The target is a bacterial (R,R)-butanediol dehydrogenase.

Target sequence: MNNLKKFNHGGKIINATSQAGVEGNPGLSLYCSTKFAVRGLTQVAAQDLASEGITVNAFAPGIVQTPMMESIAVATAEEAGKPEAWGWEQFTSQIALGRVSQPEDVSNVVSFLAGKDSDYITGQTIIVDGGMRFR

Starting binder sequence: EERRRVFIMFFDPEADDDEPVYFAPADDGSREEVVRKLREPPEVPGSEIREAARERGLDPDDPEALLEFRLEVARGYILGDEEVARLLRR

Here is the predicted structure of the unmutated complex.
Amino acid sequence: MNNLKKFNHGGKIINATSQAGVEGNPGLSLYCSTKFAVRGLTQVAAQDLASEGITVNAFAPGIVQTPMMESIAVATAEEAGKPEAWGWEQFTSQIALGRVSQPEDVSNVVSFLAGKDSDYITGQTIIVDGGMRFR
Amino acid sequence: EERRRVFIMFFDPEADDDEPVYFAPADDGSREEVVRKLREPPEVPGSEIREAARERGLDPDDPEALLEFRLEVARGYILGDEEVARLLRR
Repeated sequence: MNNLKKFNHGGKIINATSQAGVEGNPGLSLYCSTKFAVRGLTQVAAQDLASEGITVNAFAPGIVQTPMMESIAVATAEEAGKPEAWGWEQFTSQIALGRVSQPEDVSNVVSFLAGKDSDYITGQTIIVDGGMRFR
Repeated sequence: EERRRVFIMFFDPEADDDEPVYFAPADDGSREEVVRKLREPPEVPGSEIREAARERGLDPDDPEALLEFRLEVARGYILGDEEVARLLRR
């Protein structure tokens, strides 16, 4: 008789929340609703799947240098009659590490959640935002 | 021999398009492999996941139902469910 396929090393489910981050950003309210749903289901699934040896976690990027964020920074600057650099500063000034993140900053966290070093972490949403202050 | 299985899901339940569903083999703590998987096209089209949800009597237009179904698919993959494995291989 085969055992259920239980794991000595665990199974891993890793959910992305939206790039909207933890708090609502202007013009991103749809993404904020999606992010809360993913976070809640991560918590429930983590509890439900723990007996199967499965951890369930999520990651929540802050501001990542992407085409979407470039468009938002440009629009912010245009509304103020300012250069694009000023538009970026409205976001970077609230980041303790003083820069927006790169995609690699996010994928490094995903790699951590995929590996053995996160075996005692479940039900959590890891905020990857450079110390951006959220409520 | 047991192997760790990892299911990485990038999912926007409000989107009505193909969202990425990534897998990493069970031995993956490798940063390079995870980064590669995250940059590659999705392995399973969202339309196939939505059709599978519909076949099980779930409403694929309900974002919470679809996300719950995808979590069940992820669980099935990790536990070696043959029907889920077939779904994810095409």

All structures and binding outcomes here are computational predictions, and none has been measured.

## Mutant 1

Does Glu14→Phe/Val34→Tyr in the binder compromise recognition of the target, relative to the starting design as baseline?

Prediction: Yes, recognition is compromised. In helix 1, Val34 rests against target Val110, whereas Tyr34 lies against target Ser111 and Ala114, and binder Leu38 also loses Val110. The ring may be too bulky for this hydrophobic spot, although the loop replacement, which brings Phe14 against target Leu30, could also contribute. The baseline stays.

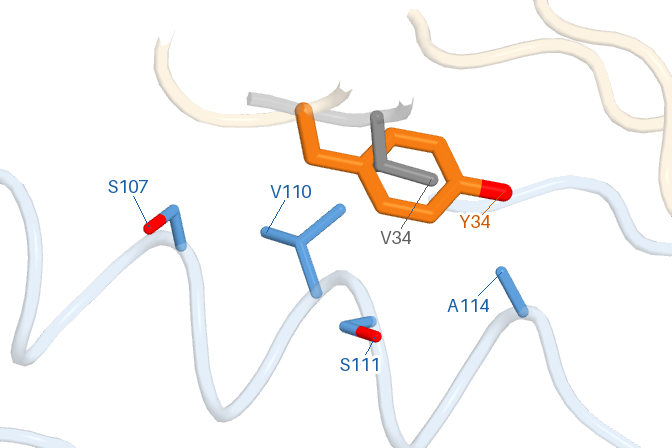
Val34→Tyr near target Ser107, Val110, Ser111 and Ala114, with the old side chain gray, the new one orange and target residues blue. Only one of the repeated predictions is pictured each time, with dashes for its possible hydrogen bonds; only those that persist from model to model count as bonds in the text.

## Mutant 2

Might the Phe7→Gly/Leu38→Val mutant be expected to bind the target more poorly?

Prediction: Yes, poorer binding is expected. Gly7 keeps strand 1's backbone hydrogen bonds to target Lys12 and Ile14, and Val38 in helix 1 still meets target Ser107 and Val110. These contacts do not explain the decline, but glycine generally destabilizes strands, and valine fills less space than leucine. Neither replacement is kept.

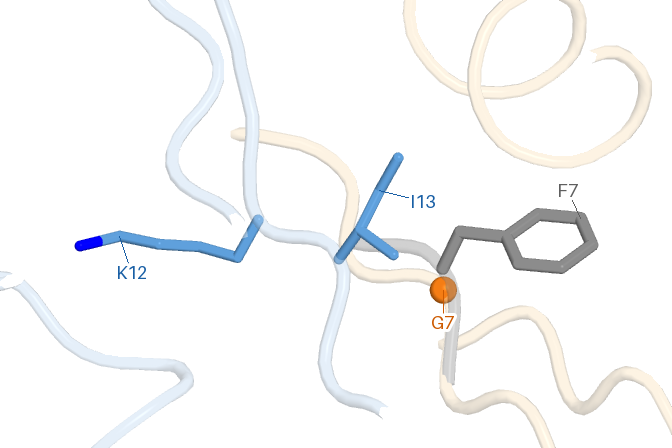
Phe7→Gly beside target Lys12 and Ile13.

## Mutant 3

Does binding get worse or better with Arg5→Glu/Asp12→Arg/Glu14→Ile?

Prediction: Worse, most likely. All three sit in loops. Glu5 preserves the backbone hydrogen bond to target Lys12, while positions 12 and 14 only graze the target before and after. Binder Pro13 trades target Thr34 for Tyr31. Arg12 puts a positive charge near target Lys35, which may be unfavorable, but no single cause is isolated. The baseline stands.

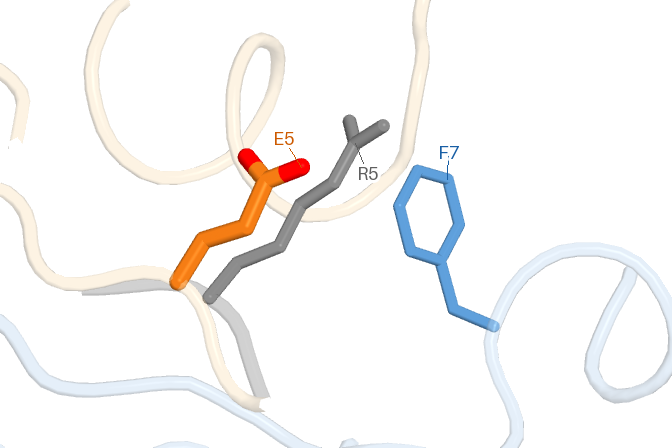
Arg5→Glu near target Phe7.

## Mutant 4

In the model, does Ile8→Met/Leu79→Met tighten or loosen the complex?

Prediction: It loosens the complex. Met8 in strand 1 keeps isoleucine's contact with target Val110 and also reaches target Phe59. In helix 3, however, Met79 only brushes target Ile54, against which Leu79 sits firmly. Flexible methionine may fit these sites less snugly than the branched originals, which both stay.

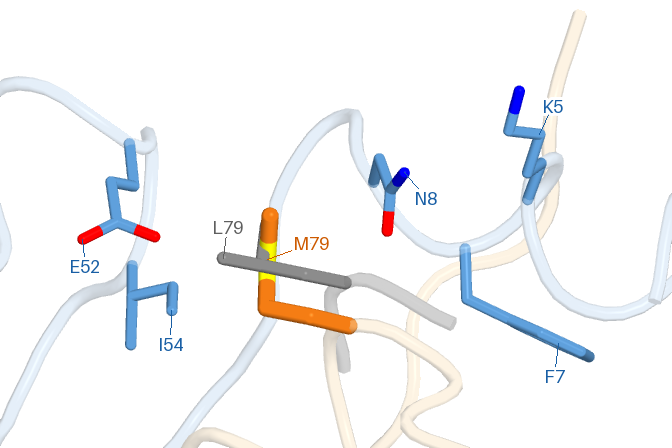
Leu79→Met among target Lys5, Phe7, Asn8, Glu52 and Ile54.

## Mutant 5

Does Arg3→Lys/Leu38→Ser/Ala74→Ser compromise recognition of the target?

Prediction: Yes, severely, and the model cannot place the binder reliably. In the baseline, Arg3 is a peripheral loop residue, but Leu38 covers target Ser107 and Val110, and Ala74 in helix 3 meets target Ile13. Putting hydroxyl groups against nonpolar surfaces is a plausible cause, since burying them without a hydrogen-bond partner is costly. The mutant is dropped.

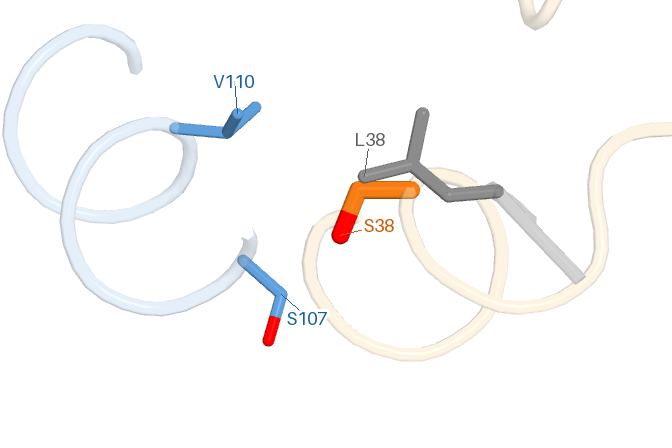
Leu38→Ser with target Ser107 and Val110.

## Mutant 6

Might the Phe7→Met mutant be expected to bind more poorly?

Prediction: No; it should bind better. Position 7 makes the same backbone hydrogen bonds to target Lys12 and Ile14, so the benefit seems indirect. Binder Phe11 gains a backbone hydrogen bond to target Ser18, Arg4 reaches target Gly10 and Leu71 meets target Leu41, though Arg31 no longer rests against target Ser111. A slimmer, unbranched side chain may let the strand settle better. This mutant becomes the baseline.

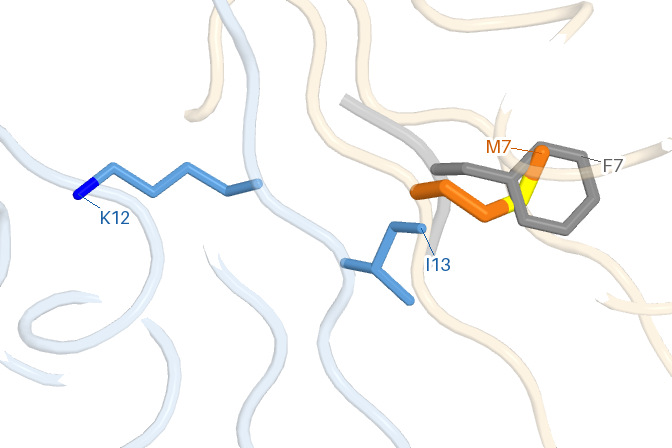
Phe7→Met beside target Lys12 and Ile13.

## Mutant 7

Is binding likely to get worse or better with Phe10→Tyr/Ala74→Asn?

Prediction: Much worse, most likely, with no dependable binding arrangement emerging. The baseline's Phe10 in strand 1 lies against target Ala16, and Ala74 against target Ile13. Both replacements add bulk and polarity at nonpolar contacts. The result echoes mutant 5, which also makes position 74 polar, but neither mutant tests that position alone. The baseline is retained.

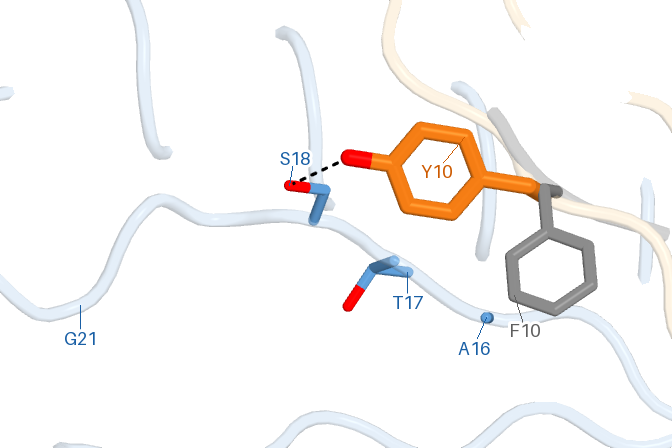
Phe10→Tyr near target Ala16, Thr17, Ser18 and Gly21.

## Mutant 8

Does Arg4→Lys/Met9→Ile/Arg31→Thr tighten or loosen the modelled complex?

Prediction: It loosens the complex greatly. Lys4, in the opening loop, keeps the salt bridge to target Asp119 but lacks arginine's contacts with target Gly10 and Lys116. Ile9 preserves the strand pairing and adds contact with target Ile13. In helix 1, Thr31 exchanges a hydrogen bond to target Asn108 for a backbone-mediated one to Ser111. Losing arginine's broad, flat end at position 4 may matter, but the contacts scarcely explain so large a drop. Nothing is carried forward.

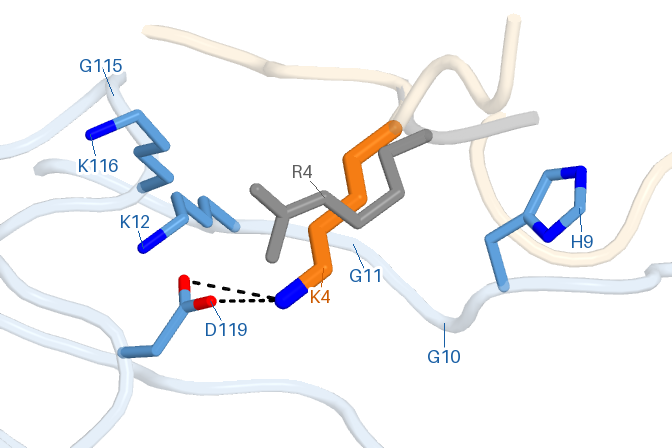
Arg4→Lys amid target His9, Gly10, Lys12, Lys116 and Asp119.

## Mutant 9

Does Arg31→His/Arg70→His/Leu71→Ile compromise recognition of the target?

Prediction: No, recognition improves. Where Arg31 hydrogen-bonds to target Asn108, His31 both hydrogen-bonds to and leans against target Ser111, which binder Val34 now contacts too. In helix 3, position 70 has no lasting target contact either way, and Ile71 retains target Leu41 and Ala45. The compact, polar histidine ring may suit Ser111, but the credit cannot be divided. All three replacements enter the baseline.

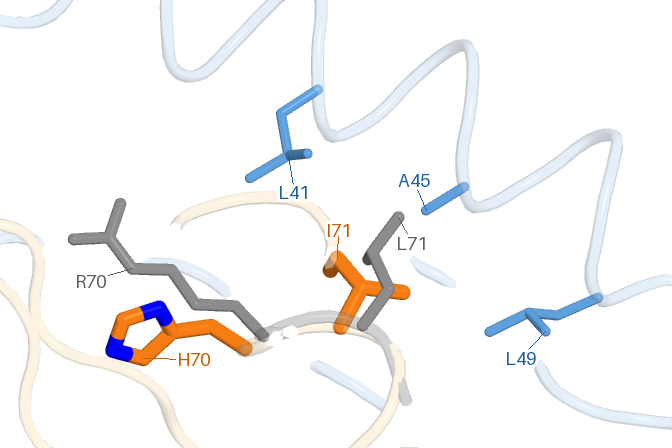
Leu71→Ile and Arg70→His near target Leu41, Ala45 and Leu49.

## Mutant 10

Might the Leu67→Phe mutant be expected to bind more poorly?

Prediction: No; binding should be similar. Either side chain at this helix 3 position meets target Leu41. Binder Met9 and His31 gain contacts, while Val6, Phe11 and Ile71 lose some, perhaps cancelling out. The site appears to tolerate a larger hydrophobic residue without rewarding it, and Leu67 stays.

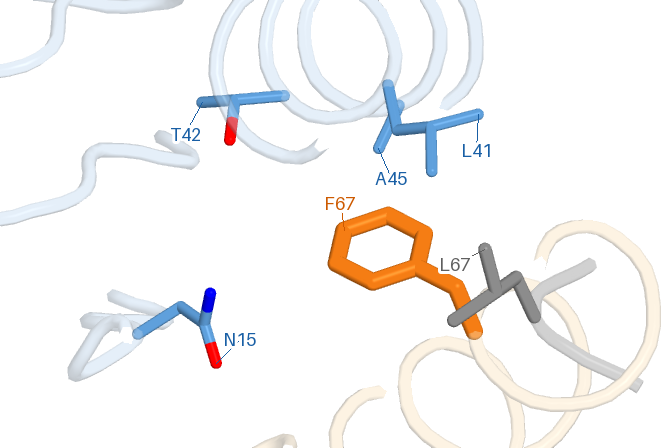
Leu67→Phe near target Asn15, Leu41, Thr42 and Ala45.

## Mutant 11

Does Ile8→Val/Gly29→Pro make binding worse or better?

Prediction: Worse, most likely. Val8 sits more closely against target Ile14 than Ile8 does, and loop position 29 remains marginal. The binder shifts, however: its His31 gains a hydrogen bond to target Asn108, but Val6 loses target Ile14, and Phe11 loses both target Val38 and a backbone hydrogen bond to Ala16. Either the shorter side chain or the rigid proline could disturb the strand's seating. Both are discarded.

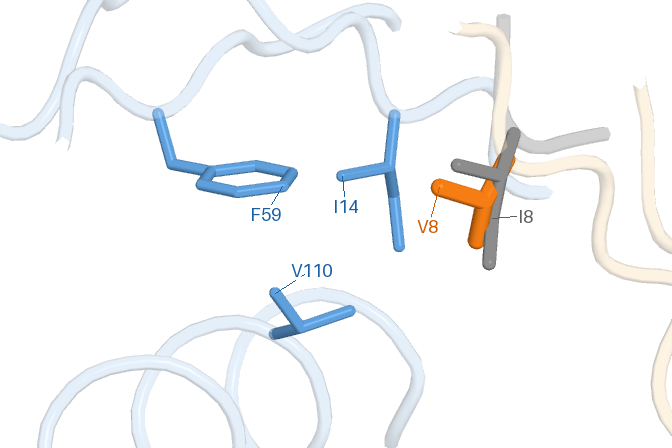
Ile8→Val with target Ile14, Phe59 and Val110.

## Mutant 12

In the model, does Glu68→Ala tighten or loosen the complex?

Prediction: It loosens the complex. The baseline's Glu68, in helix 3, has no persistent target contact, and Ala68 only skims target Leu41. Neighboring binder Leu67 loses its hold on Leu41, which suggests an indirect effect on how the helix sits. The baseline is unchanged.

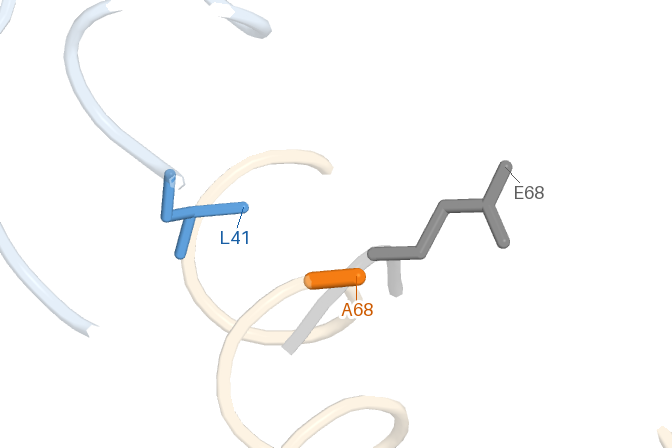
Glu68→Ala near target Leu41.

## Mutant 13

Does Arg3→Tyr/Val6→Glu/Ile78→Asn compromise recognition of the target?

Prediction: Yes, drastically, leaving the binder's placement uncertain. Arg3 makes no regular target contact, but Val6 in strand 1 nestles among target Lys12, Ile14 and Ala114, and Ile78 in helix 3 covers target Gly11, Lys12, Ile13 and Ile54. A charge and an amide probably suit these largely nonpolar sites badly. The mutant is set aside.

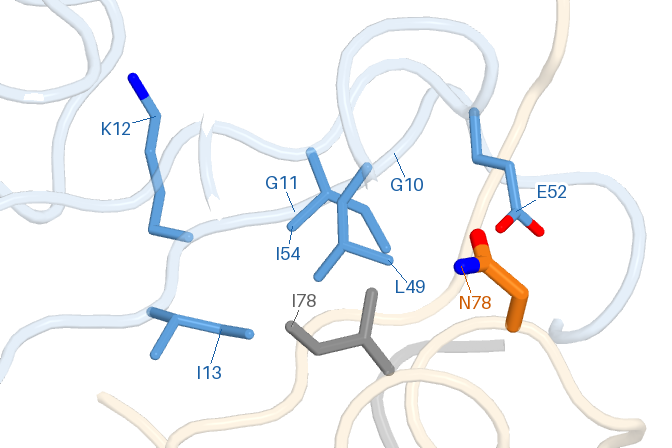
Ile78→Asn, with the mutant laid onto the baseline's pose, near target Gly11, Lys12, Ile13 and Ile54.

## Mutant 14

Might the Ile71→His/Leu79→Phe mutant be expected to bind more poorly?

Prediction: Yes, weaker binding is expected. His71 keeps target Leu41 and Ala45 and adds a hydrogen bond to target Asn15. Phe79 keeps target Ile54, reaches target Lys5, Gly10 and Glu52, and forms a backbone hydrogen bond with Lys6. Yet binder Phe11 loses target Ala16 and Val38, and Ile78 loses target Lys12. The rings may gain their contacts at the expense of the central fit. The baseline holds.

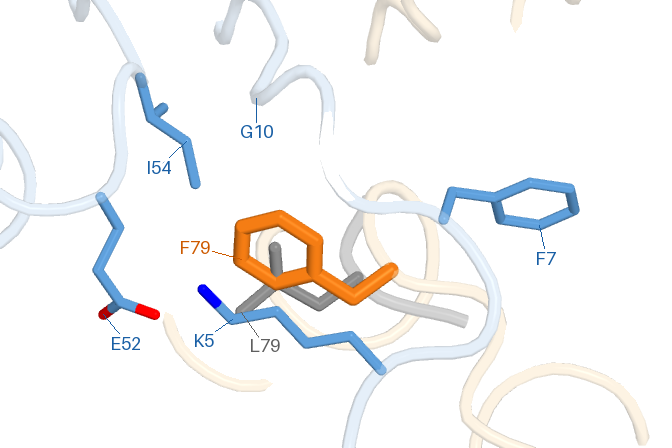
Leu79→Phe among target Lys5, Phe7, Gly10, Glu52 and Ile54.

## Mutant 15

Does binding get worse or better with Pro42→Val/Glu68→Ala?

Prediction: Better, most likely. Position 42, in strand 3, stays clear of the target, Ala68 again only skims target Leu41, and binder Val34 loses target Ser111, so the contacts do not explain the gain. Since Glu68→Ala alone is unfavorable on this same baseline, Val42 makes the difference, by itself or together with Ala68. Valine suits strands better than proline and may steady the binder's fold. Both replacements join the baseline.

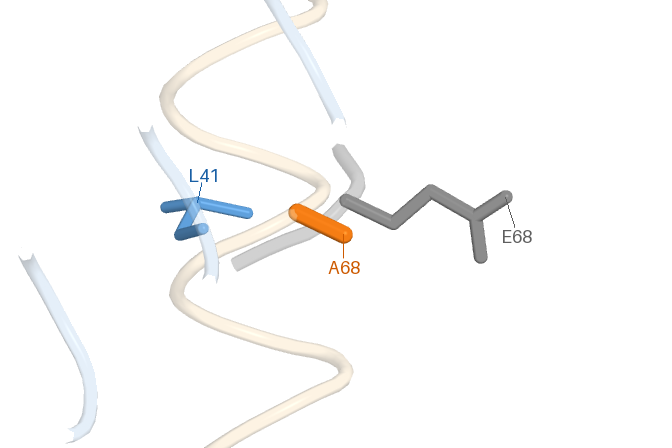
Glu68→Ala near target Leu41.

## Mutant 16

Does Val35→Leu/Ile78→His tighten or loosen the modelled complex?

Prediction: It loosens the complex. Position 35 in helix 1 only grazes target Ser107 with either residue. His78 keeps target Gly11, Ile13 and Ile54 and hydrogen-bonds to the backbone of target Lys12, but binder Leu79 loses Ile54. The new bond may not repay placing a polar ring on a hydrophobic patch. Neither replacement is adopted.

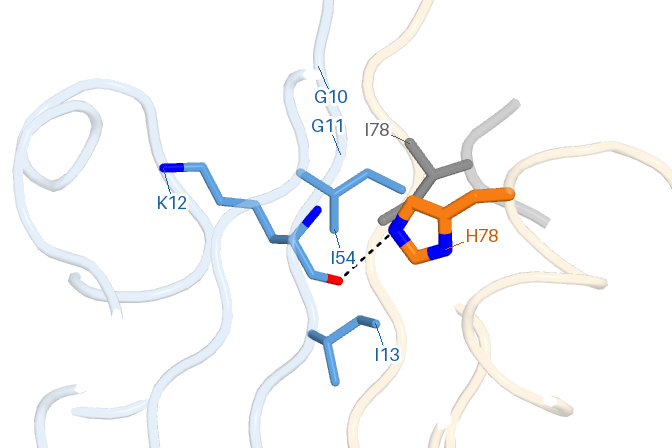
Ile78→His among target Gly10, Gly11, Lys12, Ile13 and Ile54.

## Mutant 17

Does Arg4→Thr/Met7→Ile/Ile8→Phe compromise recognition of the target?

Prediction: Yes, recognition is heavily compromised. Short, neutral Thr4 meets target Gly11 but gives up target His9, Gly10 and the salt bridge to Asp119. Ile7 keeps the strand pairing and adds target Ile13, while Phe8 retains target Ile14 and Val110. Binder Phe11 also loses target Asn15, and Leu79 loses target Ile54. The missing salt bridge and crowding along the strand are both plausible causes. The baseline remains.

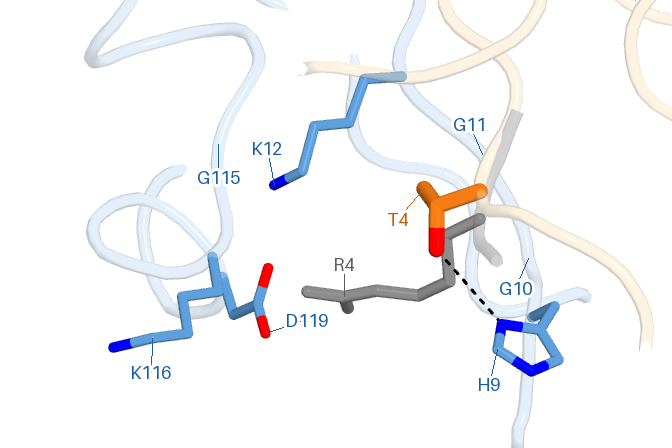
Arg4→Thr amid target His9, Gly10, Gly11, Lys12 and Asp119.

## Mutant 18

Might the Pro13→Met/Ile78→Asp mutant be expected to bind more poorly?

Prediction: Yes, far poorer binding is expected. Loop residue Pro13 rests against target Thr34, whereas Met13 merely brushes target Ala37. Asp78 abandons the whole patch that isoleucine covers, and binder Leu79 loses target Ile54. A carboxylate is costly to bury, which probably drives this end of helix 3 away, though Met13 may contribute. The mutant is not kept.

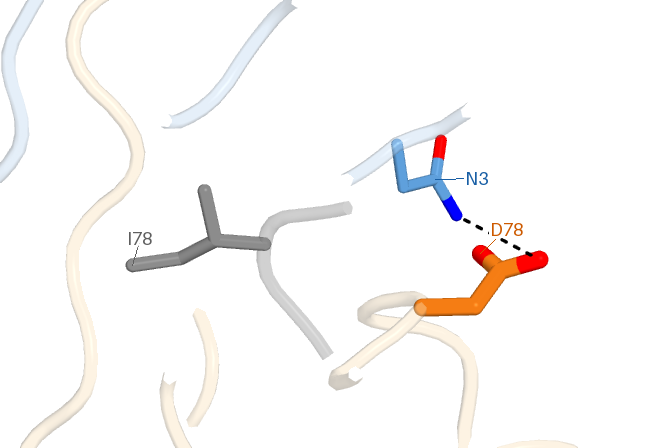
Ile78→Asp, with the baseline binder laid onto the new pose, shown with target Asn3.

## The final design

The best design overall is mutant 15, which carries Phe7→Met/Arg31→His/Pro42→Val/Glu68→Ala/Arg70→His/Leu71→Ile. It is predicted to bind far better than the starting design, and its interface is modelled with confidence.

Final binder sequence: EERRRVMIMFFDPEADDDEPVYFAPADDGSHEEVVRKLREPVEVPGSEIREAARERGLDPDDPEALLAFHIEVARGYILGDEEVARLLRR

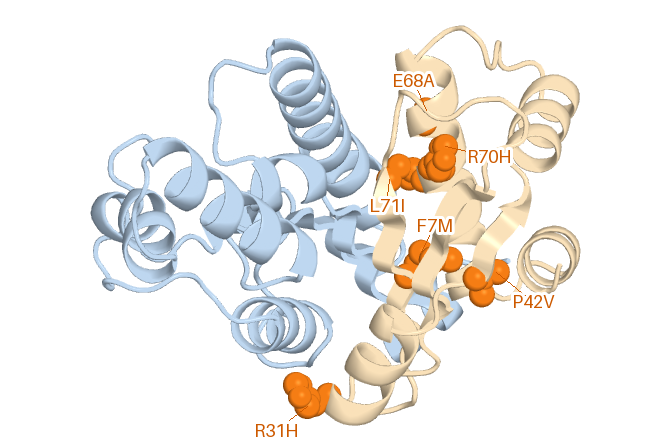
The whole final complex, with the target pale blue, the binder pale orange and the side chains that differ from the start as orange spheres.

## What the target wants

The predictions favor a binder strand that pairs, backbone to backbone, with target Lys12, Ile14 and Ala16 through binder positions 5, 7 and 9. Methionine outperforms phenylalanine at position 7. Hydrophobic Val6, Ile8, Phe10 and Phe11 flank this pairing, and Arg4 anchors one end with a salt bridge to target Asp119.

They also favor nonpolar helix faces on either side. In helix 1, binder Val34 and Leu38 cover target Val110, with polar His31 hydrogen-bonding to target Ser111. In helix 3, leucine or phenylalanine at 67 and Ile71 meet target Leu41, small Ala74 meets target Ile13, and Ile78 and Leu79 cover target Ile54, while Arg75 forms a salt bridge with target Glu52. Away from the interface, binder Val42 is favored over proline, at least alongside Ala68.

The predictions argue against polar or charged residues at binder positions 6, 38, 74 and 78, against replacing Arg4 or Ile8, and against adding rings at 34, 71 or 79, although all these warnings come from combined replacements. Extra contacts alone do not ensure better predicted binding, particularly when the strand pairing or the hydrophobic fit suffers.